Interviewer: The target is a von Hippel-Lindau tumour suppressor beta domain-containing protein from Alcaligenaceae, possibly a single domain: MKRSLPVLPCEHEASLASIESHTPTEVTFLNDSDERVTVYWLGFDGNRVKYMDLAAGGSYRQQTYLSHPWVVAGANDRCLGLYLPRATRGVAVVGSPATR

The starting design is an antibody Fv: VH: EVQLLESGPELVRLGASVKVSCKASGYSSDNYLTYWVKQSHGKSLEWIGYIYDLFEDLSYNQKFKGKATLTVDKSSSTAFMHLNSLTSEDSAVYYCARIIGSRKLKQRTEYWGQGTSVTVSS VL: DIVMTQAAPSVPVTPGESVSISCRSSKSLLDPFGTMALYWFLQRPGQSPQLLIYRASKRFSGVPDRFSGSGSGTAFTLRISKVEAEDVGVYYCMQALENPYTFGGGTKLDVK

The two are predicted to dock like this:
């Protein structure tokens, strides 16, 4: 069973930046929202660096490192969630599905 | 500003264990790594490993796996390194360092402890 | 492991002169994010290491302008212009690209 990464509140984006670590890991971004999203890496200065546009229902695998935060943004680059990779590979689920 | 204070010098016997502490004071941040470095007398520095304190994820230099154990007590902002089965080759100064990942600090922020001398006697 | 080599174990220098300290890595230190995972530290006598330069060329907070870092790939240089008496100590380069992080052997700057 794949492990979902915890979602951090978007208010934390203003204070987070990547720390240079050297433990490679992987995040699968899964867009369970009904809108197109953009996946950003927060660099060592905390600025967004674009990596992927992801259609509703789309997913892709992203190679990354421990202590490298990621932002997923929706319309008008509004933050939808922050994700911190873990030592075990995990899934960043955007807009957690409302099966109902 | 953050200050890191390591525990004091240790004189220990062959085969014993020692636990070095590294306590942070000053304002706190949740997003940091604590890593440890060994310096044998007259020699260069060796990286032991780090702990990513938020989730206690670990990365060890393979050379120190089984020798060193890294832990954290987040409530006291203290990191620990436990060295087991001590030999004379473990005699060294041990440093802790904390690297903070914070956009608010605009630049890399890194603090070092003063070092803990460990002497292993027969 | 990435081997870090500082070919000069020591360098004597007179105050007011400039000096360069070289560091080579056995592998390119360019990471996937376009940065050089190369760091310079000074360890003054009896003190802990202190960070001088990060990401090959960026000066750490509070480090005087006379310190500068340059280089890319596998070859790096720390330059100290107008050396002062307090610059005495051992200078280490370190790579932080991959586990294990590794340090160079150090270059002692002997300020006369």
């Amino acid at each position: 069973m794949k492990r979902s990464l915890p979602v951090l509140p978007c208010e934390h984006e203003a204070s987070l930046a990547s720390i240079e670590s050297h433990t490679p890991t992987e995040v699968t971004f899964l867009n369970d929202s009904d809108e197109r999203v953009t996946v950003y890496w927060l660099g060592f200065d905390g600025n967004r660096v674009k990596y992927m546009d992801l259609a509703a229902g789309g997913s892709y695998r992203q190679q990354t490192y421990l202590s490298h935060p990621w932002v997923v943004a929706g319309a008008n680059d509004r933050c939808l969630g922050l994700y911190l990779p873990r030592a075990t590979r995990g899934v960043a689920v955007v807009g957690s599905p409302a099966t109902r | 500003e953050v200050q890191l204070l390591e525990s004091g010098p240790e004189l220990v016997r062959l085969g014993a264990s020692v636990k070095v502490s590294c306590k942070a004071s000053g304002y706190s941040s949740d997003n940091y790594l604590t890593y440890w470095v060994k310096q044998s007398h007259g020699k260069s520095l060796e990286w032991i490993g780090y702990i990513y304190d938020l989730f206690e994820d670990l990365s060890y230099n393979q050379k120190f796996k089984g020798k060193a154990t890294l832990t954290v007590d987040k409530s006291s902002s203290t990191a620990f390194m436990h060295l087991n089965s001590l030999t004379s080759e473990d005699s060294a100064v041990y440093y802790c360092a904390r690297i903070i990942g914070s956009r608010k600090l605009k630049q890399r922020t890194e603090y070092w402890g003063q070092g803990t001398s460990v002497t292993v006697s027969s | 492991d990435i081997v870090m080599t500082q070919a000069a174990p020591s360098v004597p220098v007179t105050p007011g002169e400039s000096v360069s300290i070289s560091c080579r890595s056995s592998k390119s230190l360019l990471d996937p994010f376009g940065t050089m995972a190369l760091y310079w530290f000074l360890q003054r006598p009896g003190q802990s290491p202190q960070l001088l330069i990060y990401r090959a060329s960026k000066r750490f907070s509070g480090v005087p302008d006379r310190f500068s870092g340059s280089g890319s790939g596998t070859a790096f240089t720390l330059r100290i212009s107008k050396v002062e008496a307090e610059d005495v100590g051992v200078y280490y380069c370190m790579q932080a690209l991959e586990n294990p992080y590794t340090f160079g052997g150090g270059t002692k700057l002997d300020v006369k």

How does it sit?

Designer: It straddles the target's Ala14 to Thr23 stretch. CDR-H3 follows the backbone near Ser15, both chains meet Glu20, and CDR-L3 holds His22. On the flanks, H:Phe55 lies against Leu84 and Arg86, and L:Phe33 against Trp41, Tyr65 and His68. H: and L: mark the heavy and light chains, each numbered sequentially; unprefixed residues are the target's. All structures and outcomes here are computed, not measured, and judged at the interface.

Interviewer: What does the first trial, H:Y50W in CDR-H2 with L:R55N in CDR-L2, do?

Designer: It ranks lower. Tryptophan reaches Leu66 but loses tyrosine's hydrogen bond to Thr23, while the short asparagine leaves Phe44 and only grazes Glu20. A backbone hydrogen bond to His22 also disappears.

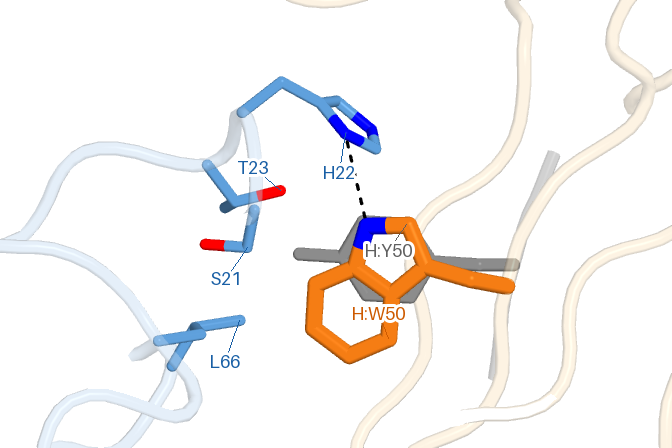
H:Y50W with Ser21, His22, Thr23 and Leu66, showing the old side chain gray, the new orange and the target blue. Dashes in these pictures mark polar contacts in a single prediction; a bond that most other predictions lack is treated as absent in the text.

Interviewer: And H:N31Y in CDR-H1, with H:R103T and H:K104E in CDR-H3?

Designer: They are predicted to be neutral. Tyrosine adds contacts with Leu8, His12 and Leu84, but CDR-H3 gives up a backbone pairing with Ser15. The effects may cancel.

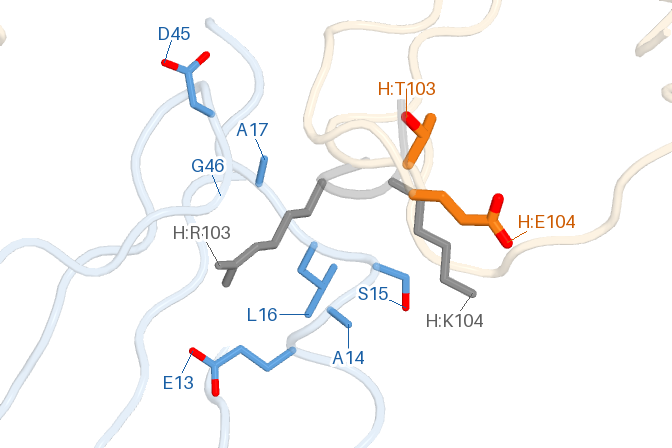
H:R103T and H:K104E near Glu13 to Ala17, Asp45 and Gly46.

Interviewer: What about H:Y50E, H:S102D and, in CDR-L1, L:P32S?

Designer: The ranking hardly moves. H:Glu50 hydrogen bonds to Ser21 instead of Thr23, and H:Asp102 loses serine's bond to the Ser15 backbone. A new bond from L:Ser32 to Tyr65 may compensate.

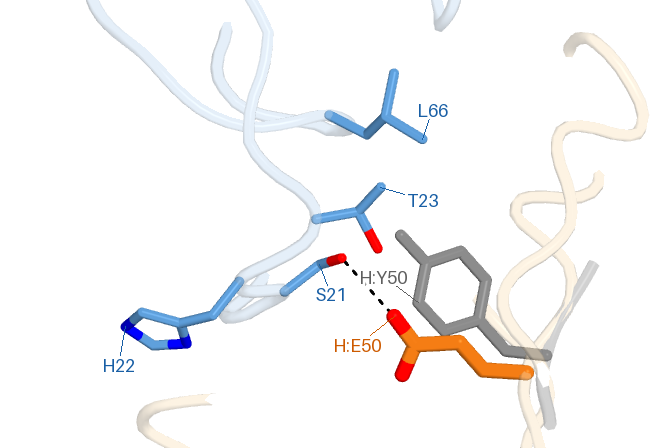
H:Y50E beside Ser21, His22, Thr23 and Leu66.

Interviewer: H:Y52F in CDR-H2 with L:L97N in CDR-L3?

Designer: That is a predicted loss. Phenylalanine keeps Ser67 and adds Leu84, but position L:97 loses its backbone hydrogen bond to His22, which may be the cost.

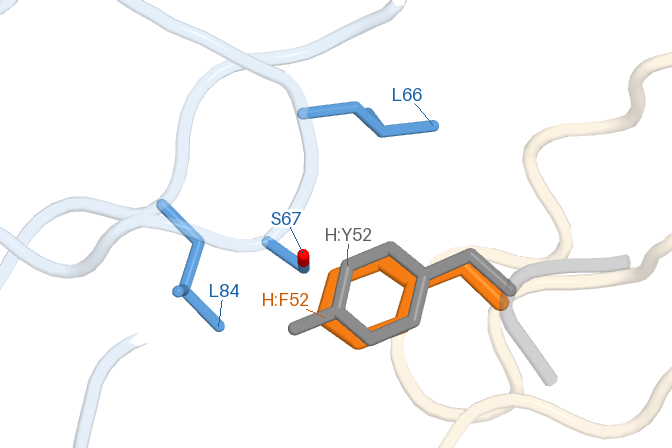
H:Y52F with Leu66, Ser67 and Leu84.

Interviewer: How do H:D57S in CDR-H2 and L:Y39T in CDR-L1 fare?

Designer: The modelled interaction stays about level. The H:Asp57 salt bridge to Arg86 and the L:Tyr39 hydrogen bond to Glu20 both go, while CDR-H2 gains contacts with Ile19, Ser67 and Leu84. Neither bond seems indispensable.

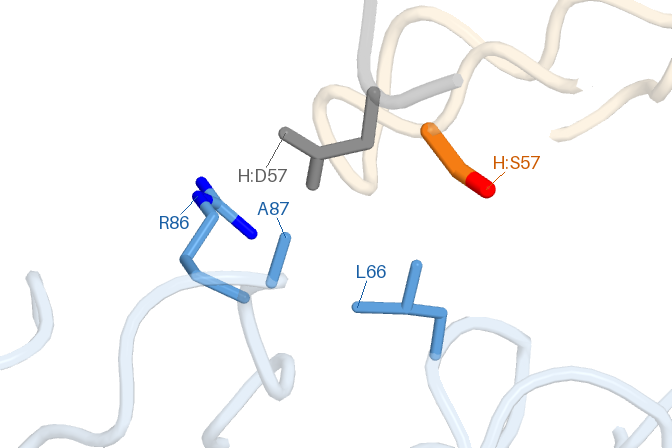
H:D57S near Leu66, Arg86 and Ala87.

Interviewer: And H:D57R with L:Y39N, at the same positions?

Designer: A large predicted loss, with no reliable placement of the antibody. Since serine and threonine are tolerated, the lost bonds alone are an unlikely cause. Repulsion between the new arginine and Arg86 is plausible, but unconfirmed.

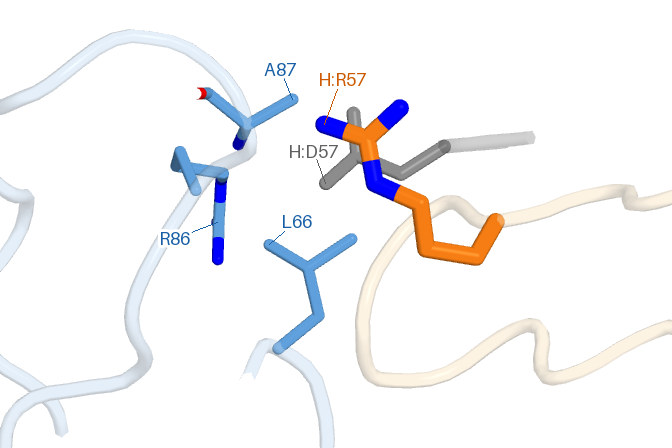
H:D57R near Leu66, Arg86 and Ala87.

Interviewer: What of H:S29F in CDR-H1 and L:N99L in CDR-L3?

Designer: The pair is computed to be favorable and becomes the current lead. Leucine rests against His22, which asparagine only brushes, so covering that ring may help. Neither residue at H:29 makes a lasting target contact. In this model, H:Tyr50 bonds to His22, H:Ser102 bonds to the Ala14 backbone, and H:Glu56 takes over the Arg86 salt bridge.

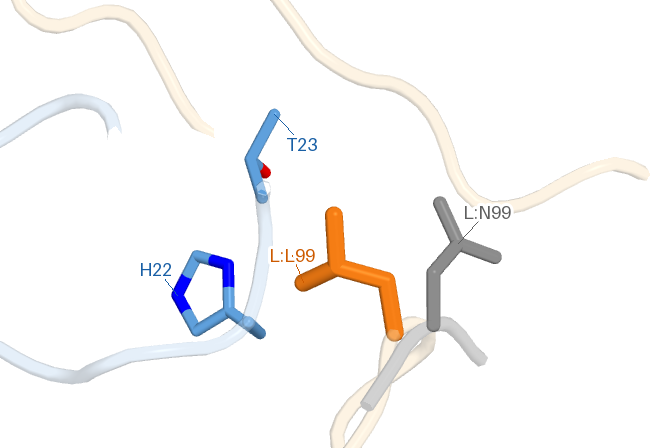
L:N99L beside His22 and Thr23.

Interviewer: On that lead, what do H:Y50Q, H:I99L and H:S102H do?

Designer: The modelled interaction gets weaker. Glutamine trades His22 for a bond to Thr23, and histidine lacks serine's bond to Ala14. Leucine, in CDR-H3, preserves the Ile19 contact, making the other changes likelier causes.

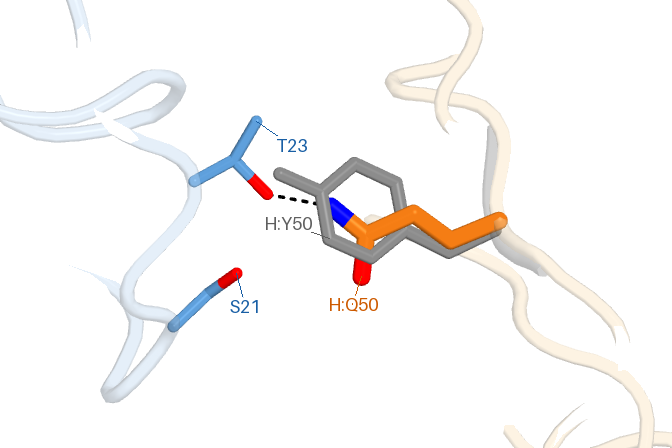
H:Y50Q with Ser21 and Thr23, the old binder overlaid on the new pose.

Interviewer: H:N31P with H:Y52M?

Designer: They are predicted to be deleterious. Proline gives up asparagine's light touch along Ser15 to Ile19 and may constrain the loop. The flexible methionine keeps Ser67 but exchanges Ile19 for Leu66.

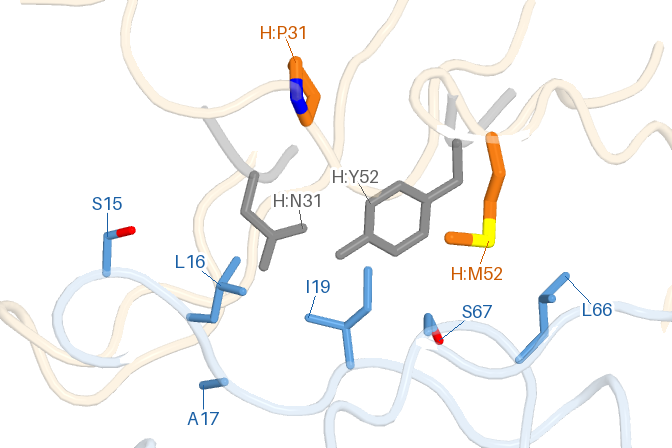
H:Y52M and H:N31P with Ser15 to Ala17, Ile19, Leu66 and Ser67.

Interviewer: What happens with H:F55Q, H:S102Y and H:K104Y?

Designer: The design ranks far lower and has no dependable pose. In the lead, H:Phe55 of CDR-H2 covers Ser67 to Pro69, Leu84 and Pro85, while H:Ser102 and H:Lys104 bond to the Ala14 backbone. Removing that ring while crowding CDR-H3 could disturb both sites.

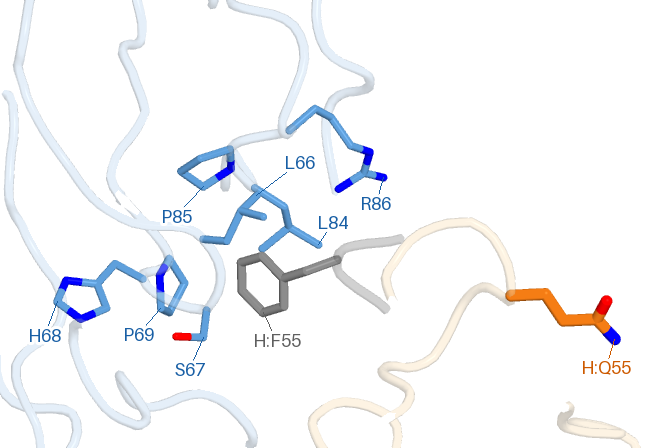
H:F55Q overlaid on the earlier pose, with Leu66 to Pro69 and Leu84 to Arg86.

Interviewer: And H:F55G, H:D57N and H:S102A?

Designer: These are computed to be strongly unfavorable, again leaving the placement uncertain. Glycine removes the ring, alanine removes the hydroxyl near Ala14, and asparagine removes a charge beside Leu66. Their shares cannot be separated.

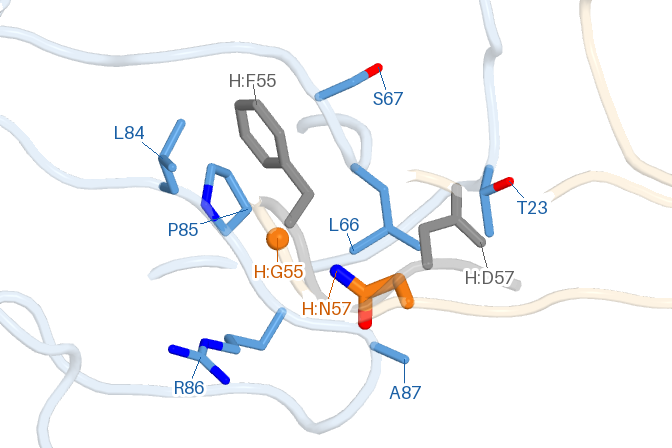
H:F55G and H:D57N with Thr23, Leu66, Ser67 and Leu84 to Ala87.

Interviewer: How about H:Y50A, H:E56R and L:F33V?

Designer: A predicted loss. Alanine leaves His22, and the charge reversal breaks the Arg86 salt bridge. In CDR-L1, phenylalanine spans Ser21, Trp41, Phe44, Tyr65 and His68, whereas valine reaches only Trp41 and seems too small for this aromatic patch.

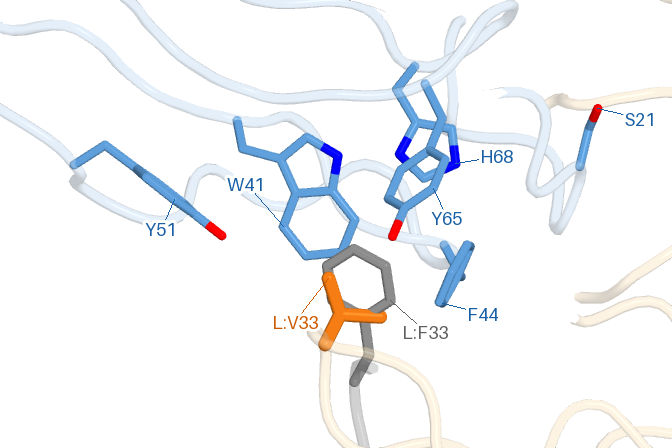
L:F33V among Ser21, Trp41, Phe44, Tyr51, Tyr65 and His68.

Interviewer: H:E56G with H:S102L?

Designer: That ranks lower. Glycine cannot pair with Arg86, and leucine keeps the Ser15 contact but loses the bond to Ala14. Either missing polar link could matter.

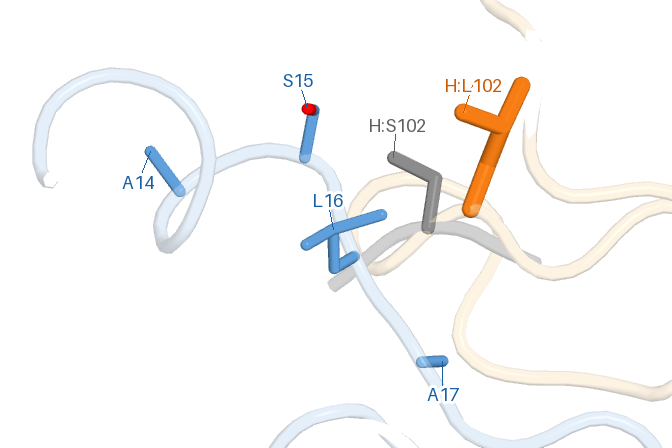
H:S102L beside Ala14 to Ala17.

Interviewer: What do H:Y52K, H:I99V and L:R55H give?

Designer: The modelled interaction gets much weaker. Lysine bonds to Ser67 but leaves Ile19, from which the shorter valine also retreats. Histidine reduces arginine's salt bridge with Glu20 to a hydrogen bond. Uncovering Ile19 and losing that charge pair may compound each other.

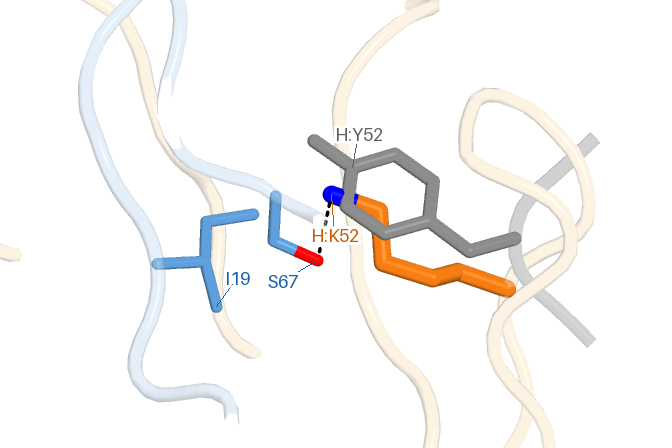
H:Y52K with Ile19 and Ser67.

Interviewer: And H:F55Y, with H:I99T and H:I100R in CDR-H3?

Designer: A predicted gain, making this the current lead. Tyrosine keeps a ring against Ser67, Leu84 and Pro85, though it loses His68 and Pro69. Threonine loosens the Ile19 contact, arginine only skims Ser15 and Ile19, and H:Phe29 now meets Het12's ring, that is, the imidazole of His12. The contacts do not clearly explain the gain.

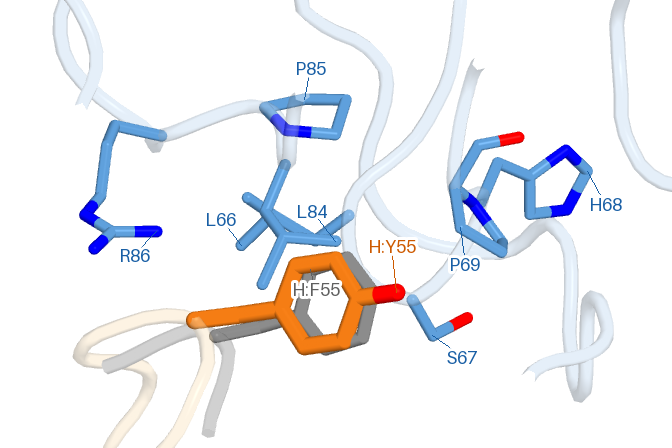
H:F55Y with Leu66 to Pro69 and Leu84 to Arg86.

Interviewer: What about the reversal H:Y55F, together with H:S102A?

Designer: It ranks far lower. Phenylalanine recovers His68 and Pro69, but alanine cannot make serine's bond to Ala14, and the H:Arg103 backbone pairing there goes too. Earlier leads carry phenylalanine, so I suspect the alanine, though it is never tried alone.

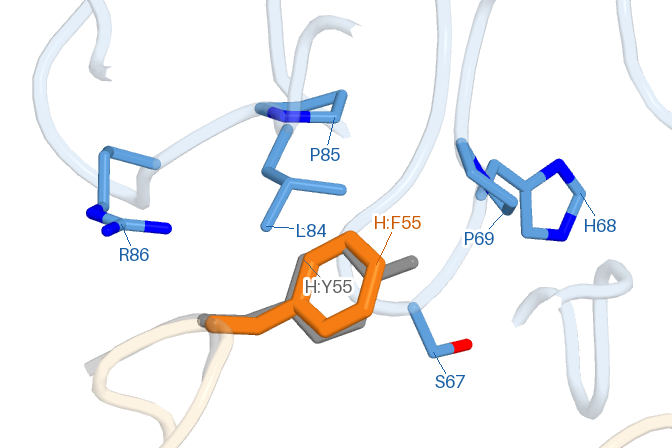
H:Y55F with Ser67 to Pro69 and Leu84 to Arg86.

Interviewer: And H:T109Q in CDR-H3 with L:A37S in CDR-L1?

Designer: They are predicted to be beneficial and are carried forward. Serine brings a small polar group to the edge of Glu20, while position H:109 stays clear of the target. Such faint contact leaves the gain largely unexplained.

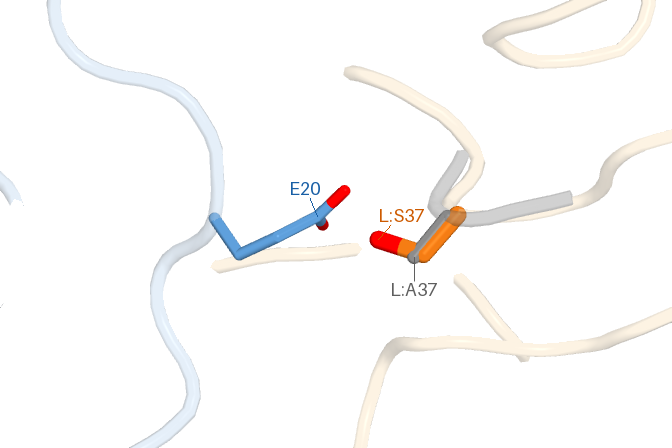
L:A37S near Glu20.

Interviewer: Which design is best overall?

Designer: That one, which ranks far above the start and has a confidently predicted interface. It carries H:S29F, H:F55Y, H:I99T, H:I100R, H:T109Q, L:A37S and L:N99L: VH: EVQLLESGPELVRLGASVKVSCKASGYSFDNYLTYWVKQSHGKSLEWIGYIYDLYEDLSYNQKFKGKATLTVDKSSSTAFMHLNSLTSEDSAVYYCARTRGSRKLKQRQEYWGQGTSVTVSS VL: DIVMTQAAPSVPVTPGESVSISCRSSKSLLDPFGTMSLYWFLQRPGQSPQLLIYRASKRFSGVPDRFSGSGSGTAFTLRISKVEAEDVGVYYCMQALELPYTFGGGTKLDVK

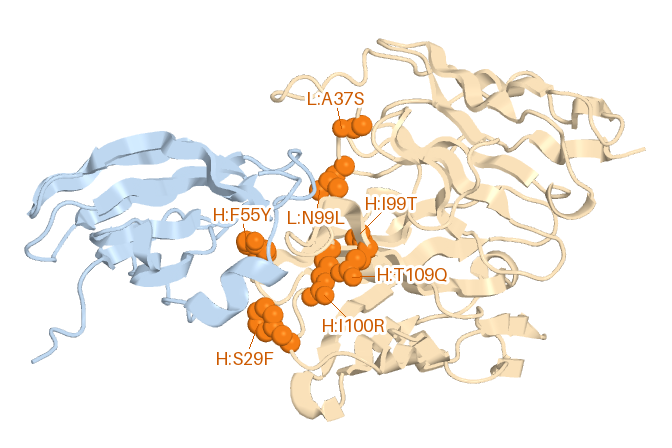
The final complex, with the target pale blue, the binder pale orange and changed side chains as orange spheres.

Interviewer: What does this target want from a binder?

Designer: With changes always grouped, single positions remain inferences. The predictions favor rings on both flanks: H:Tyr55 or H:Phe55 over Leu84 and Pro85, and L:Phe33 in the Trp41 patch. Between them, they favor H:Tyr52 against Ile19, and H:Tyr50, L:Leu99 and L:Tyr101 around His22. Charges should complement, with H:Glu56 facing Arg86, and H:Arg108 and L:Arg55 near Glu20. CDR-H3 does best with serine at H:102 and the backbones of H:103 and H:104 paired with Ala14.

The predictions argue against stripping the flanking rings, placing positive charge near Arg86, shortening L:Arg55, or putting alanine or bulky residues at H:102.